# Designing a minibinder against a Streptomyces protease inhibitor

The target is a subtilase-type protease inhibitor from Streptomyces. The site lies across its strands and neighbouring loops, where small or hydrophobic side chains sit among a few polar ones.

Target sequence: MPTPSRVLSAAVMAAGILATTHPADAATTRVSEVHAPTALVLSVGSGEHAATATVRRAVTLTCGPKPTGTHPAPRAACAELSAVEGRFAALVDESPGVQCTMEWDPVVVSVSGVREGRHVAWSATFDNPCWKNATLADSVLLTF

The starting binder has 63 residues: DEILDELKERAKERFGDDFEEIEKTAKNPPDLFVKMVEFAIEKYGGDPDAIIEFIELFEEVQA

Binder helices 3 and 4 supply most of the initial contacts. F33 and I55 rest on target V41 and T60, I41 meets target G113 and H119, and N28 hydrogen-bonds to the backbone of target V55.

Every structure and outcome here is a computational prediction, untested by experiment. Each variant makes two substitutions in the best binder so far, called the reference.

1. After K to Y at position 27 and E to N at position 59, how well does the binder bind? About as well as before, by prediction. In a binder loop, Y27 lies against target T54, which lysine only grazed. On helix 4, N59 keeps the hydrogen bond to target T60 and adds one to T62, but loses glutamate's packing. Neither substitution is kept.

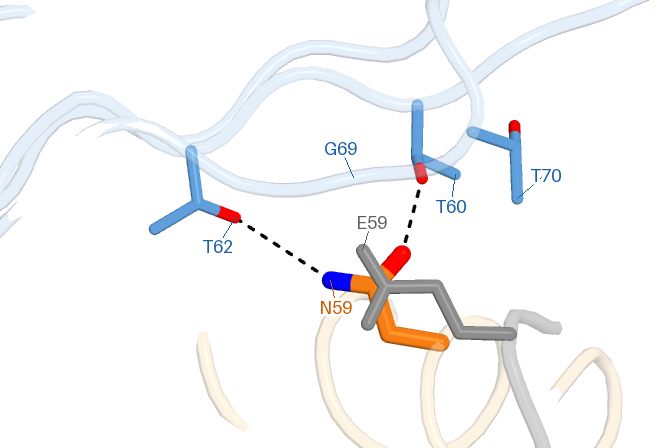
E to N at binder position 59 near target T60 and T62, with the old side chain gray, the new one orange and target residues blue. These views use one predicted model apiece and draw its polar contacts as dashes; some don't hold up in repeat predictions, and the text doesn't count them.

2. What is the expected effect of I to Q at position 55 and E to L at position 59? Weaker predicted binding. The variant has no reliable placement on the target. In helix 4, I55 covered target A39, L40, V41 and T60, a surface that probably suits glutamine poorly, while leucine cannot replace E59's hydrogen bond to target T60.

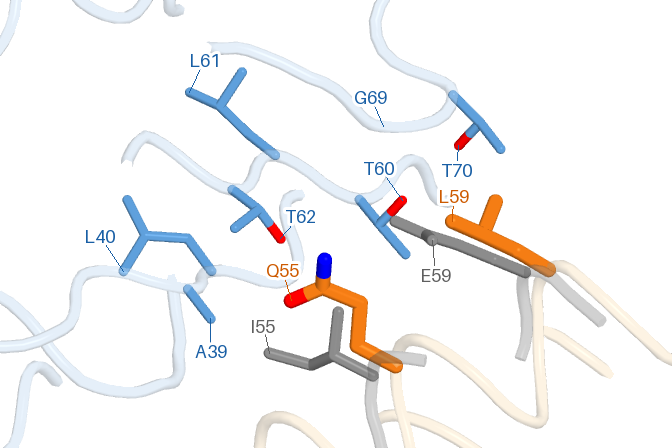
I to Q at 55 and E to L at 59, overlaid on the earlier pose near target A39, L40 and T60.

3. How do V to I at position 37 and I to N at position 52 alter recognition? Predicted recognition worsens, and the binding mode becomes uncertain. V37 on helix 3 touched target S112, and I52 on helix 4 covered target P37 and A39. Putting an amide against those nonpolar residues seems the likelier problem, though the larger I37 could contribute.

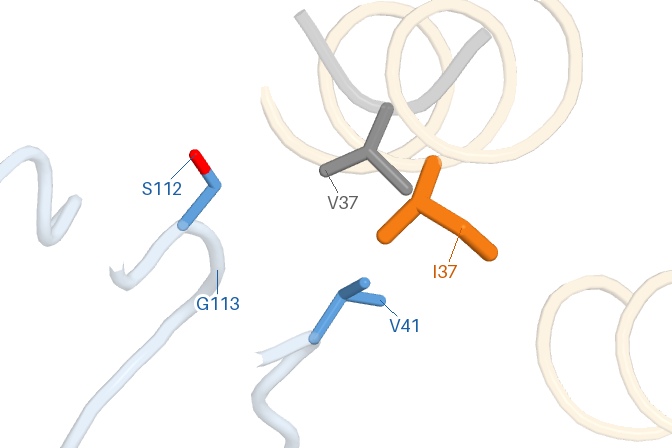
V to I at 37, beside target V41, S112 and G113.

4. Do V to S at position 34 and I to R at position 51 damage the interface? Yes, predicted binding suffers. No dependable pose emerges. V34 on helix 3 only skimmed target V41, S43 and A58, while I51 on helix 4 sat against target G113 and V114, where a long, charged arginine may be hard to accommodate.

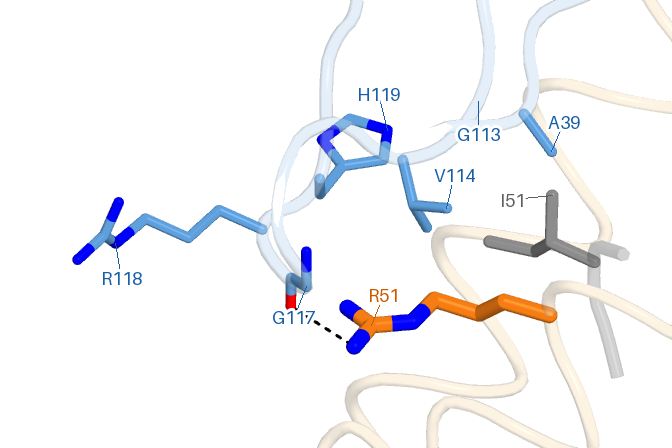
I to R at 51, near target A39, G113 and V114.

5. With D to K at position 18 and P to A at position 29, does the variant retain, exceed or fall short of the reference's binding? It is predicted to roughly retain it. Neither position, on helices 2 and 3 respectively, contacts the target consistently before or after, which may explain the tolerance. Binder I51 slips off target G113, and the reference stays.

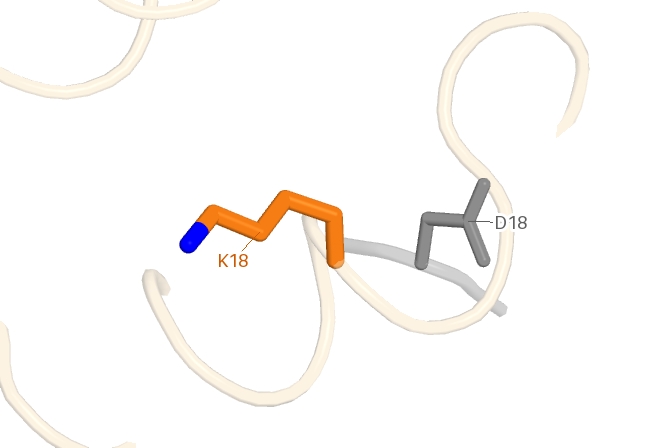
D to K at 18, with no target residue close enough to draw.

6. How well does the binder bind after I to A at position 41 and I to E at position 52? Probably less well. Its position on the target is no longer well defined. Alanine likely leaves a gap where I41 on helix 3 met target G113 and H119, and glutamate brings a charge to the spot facing target P37 and A39.

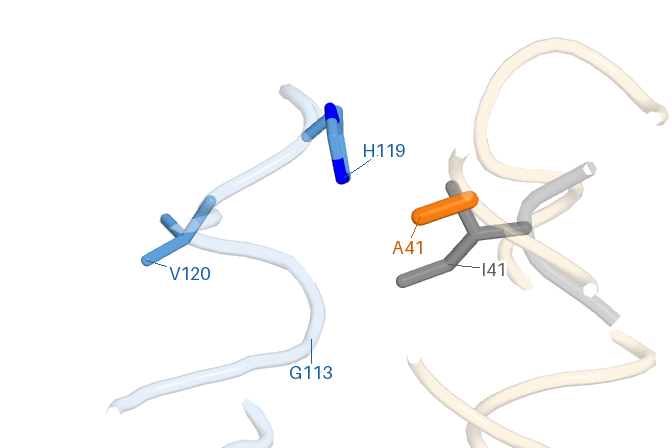
I to A at 41, near target G113 and H119.

7. What should we expect from P to E at position 30 and I to L at position 41? Enhanced binding is predicted. On helix 3, E30 settles against target A58, which proline hardly reached, and L41 adds target S112 to its contacts with G113 and H119. Binder D31 and K35 gain hydrogen bonds to the target backbone at V55 and A53, although I51 leaves target G113 and V114. The helix may simply seat better. Both substitutions enter the reference.

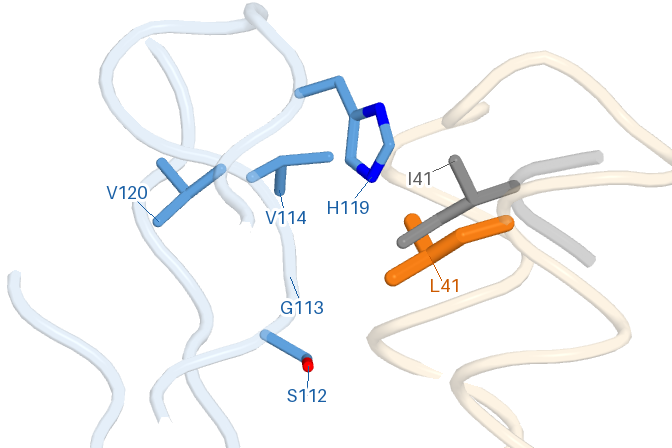
I to L at 41, beside target S112, G113 and H119.

8. How does recognition change with I to R at position 55 and F to Y at position 58? It is predicted to worsen sharply, leaving no trustworthy pose. On helix 4, I55 covered target A39, V41 and T60, and F58 leaned on target T60. As with glutamine earlier, a polar replacement at 55 is the natural suspect, but tyrosine's added hydroxyl could also matter.

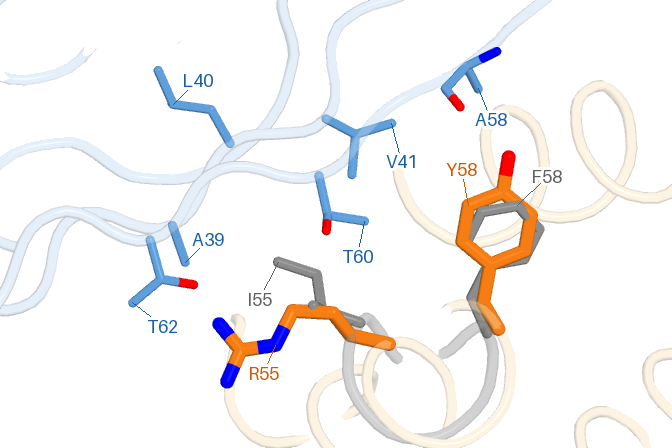
I to R at 55 and F to Y at 58, overlaid on the earlier pose near target A39, V41 and T60.

9. Is the interface harmed by G to P at position 46 and F to W at position 58? No, predicted binding benefits greatly. In the loop between helices 3 and 4, glycine only brushed target V114, whereas P46 nestles against target V114, G117, R118 and H119. Its ring supplies nonpolar surface and may stiffen the turn. W58 touches target T60 more lightly than phenylalanine did, so proline seems the likelier contributor. Binder I51 gains target A39, while K35 loses its hydrogen bond and I55 leaves target V41. Both substitutions are carried forward.

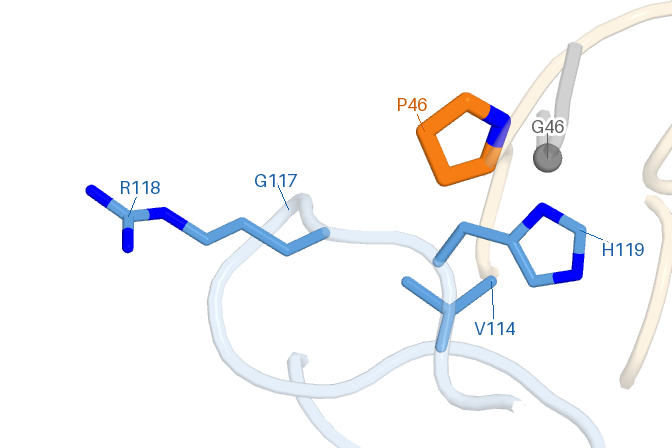
G to P at 46, beside target V114, G117, R118 and H119.

10. How does a variant with K to P at position 35 and P to N at position 46 compare with the reference? Its predicted binding falls far short. No convincing pose is found. K35 only grazed target A51 and A53, but a proline within helix 3 could distort it. Asparagine also removes the ring that fitted target V114 and G117 through H119.

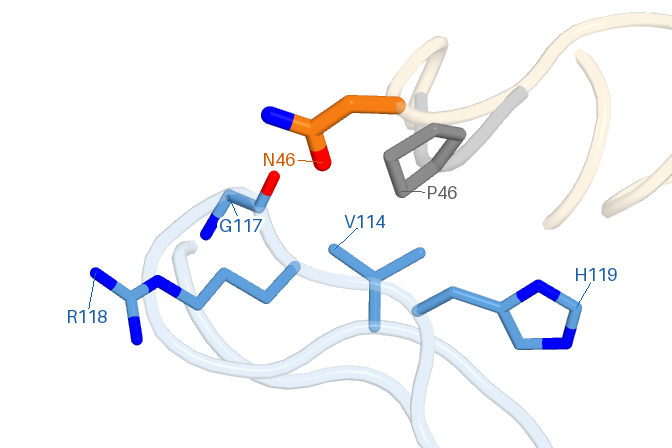
P to N at 46, overlaid on the earlier pose near target V114, G117, R118 and H119.

11. After E to Y at position 30 and P to L at position 48, how well does the binder bind? Probably far less well. Y30 trades target V55 for R56 and R57 while keeping A58, and L48 adds target P37 and A39 to V114. These broader contacts do not explain the decline. Proline may help shape the start of helix 4.

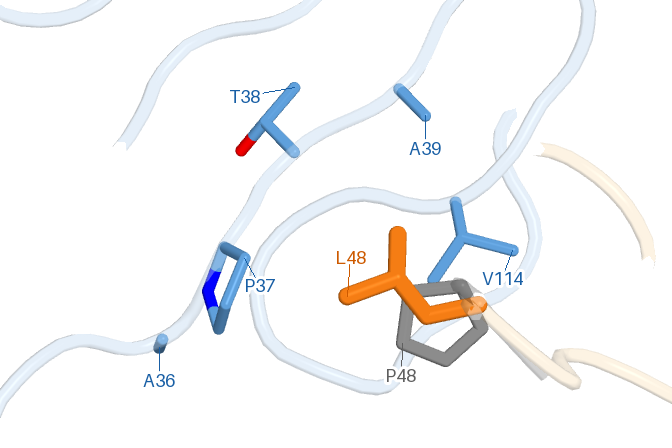
P to L at 48, near target P37, A39 and V114.

12. What effect is expected from L to M at position 41 and P to S at position 46? Greatly diminished predicted binding. M41 keeps leucine's target partners, but S46 reaches only target H119, giving up V114, G117 and R118. That points toward the lost proline, without isolating it. Binder E38 also loses a hydrogen bond to target S112, while I55 regains target V41.

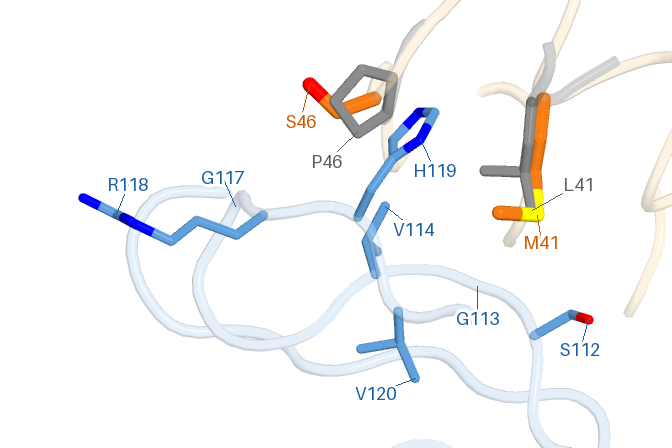
L to M at 41 and P to S at 46, near target S112 through V114 and G117 through H119.

13. What do F to I at position 33 and E to F at position 42 do to recognition? In the prediction it becomes much worse. On helix 3, F33 lay on target V41 and T60, but I33 merely skims target V41 and A58, suggesting that the aromatic ring's reach matters. F42 loses glutamate's faint contact with target H119. New contacts from binder K27 and V37 do not compensate.

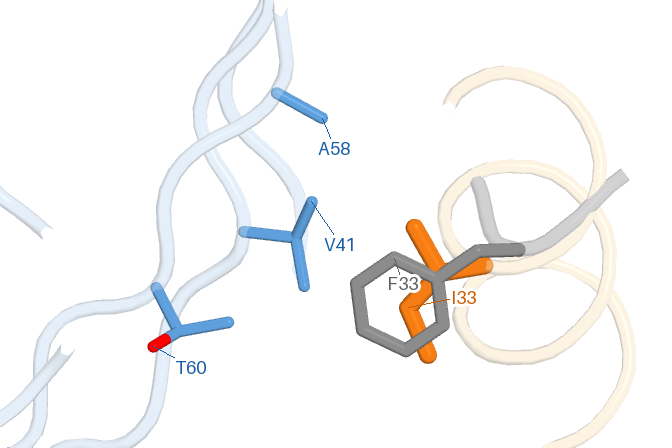
F to I at 33, near target V41, A58 and T60.

14. Do I to V at position 51 and I to S at position 52 hurt the interface? Yes, predicted binding suffers badly. Both isoleucines sat on target A39. V51 still does, but S52 scarcely reaches it. With the asparagine and glutamate variants, this suggests that position 52 needs hydrophobic bulk.

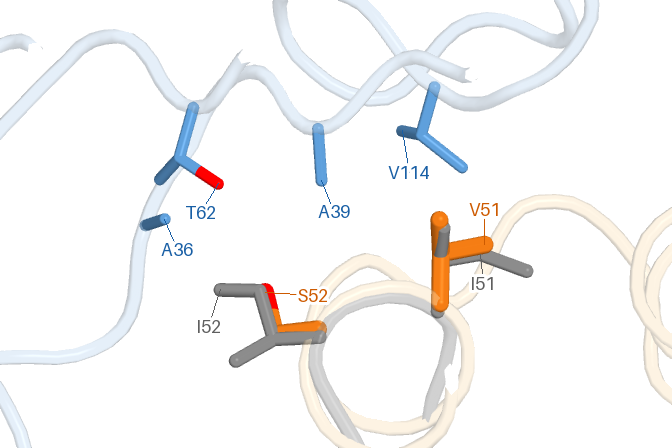
I to V at 51 and I to S at 52, near target A39 and V114.

15. With P to G at position 46 and P to Y at position 48, does binding match, exceed or trail the reference? It is predicted to trail far behind. G46 makes no lasting target contact, and although Y48 adds target P37 to V114, binder I51 leaves target A39. Removing both prolines may loosen the turn into helix 4 as well as costing contact.

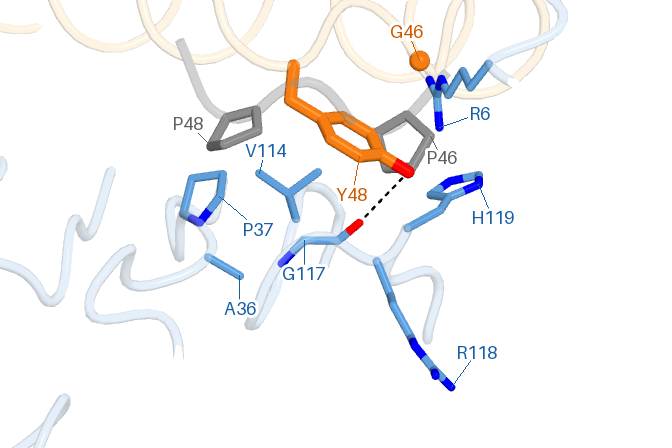
P to G at 46 and P to Y at 48, near target P37, V114 and H119.

16. How well does the binder bind after E to I at position 38 and E to D at position 42? Probably better than before. On helix 3, I38 gives up glutamate's hydrogen bond to target S112 and only grazes it, while D42 brushes target H119 as E42 did. The contacts do not explain the gain. Both substitutions are kept.

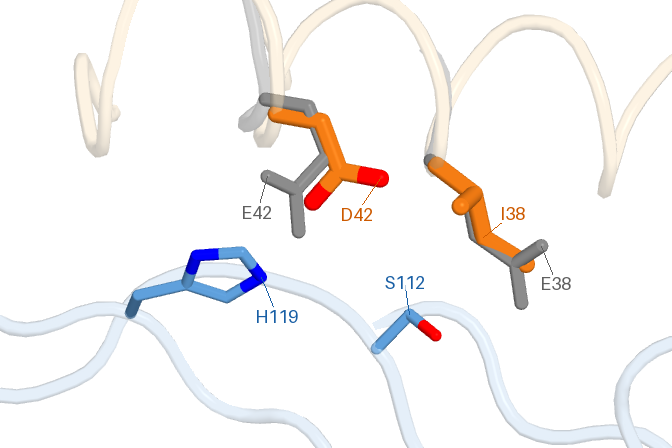
E to I at 38 and E to D at 42, near target S112 and H119.

This last variant is the best overall, with a confidently modelled interface and far better predicted binding than the start. It carries E30, I38, L41, D42, P46 and W58.

Final sequence: DEILDELKERAKERFGDDFEEIEKTAKNPEDLFVKMVIFALDKYGPDPDAIIEFIELWEEVQA

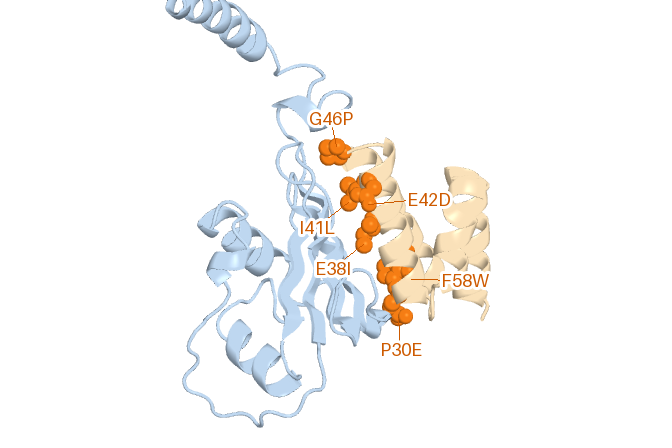
The final complex, with the target pale blue, the binder pale orange and substituted side chains as orange spheres.

What does this target want? The predictions favor close, largely nonpolar packing. In the binder, that means proline at 46 against target V114 and G117 through H119, leucine at 41 against target S112, G113 and H119, and an aromatic ring at 33 over target V41 and T60. Along helix 4, they favor P48 on target P37 and V114, isoleucines at 51 and 52 on target A39, and I55 on target T60. Polar anchoring comes from binder N28 and D31, which hydrogen-bond to the backbone of target V55.

The predictions argue against polar or charged side chains at binder positions 51, 52 and 55, shrinking 33 or 41, and replacing proline at 46 or 48. Because every substitution comes with a partner, these preferences remain inferences about individual positions.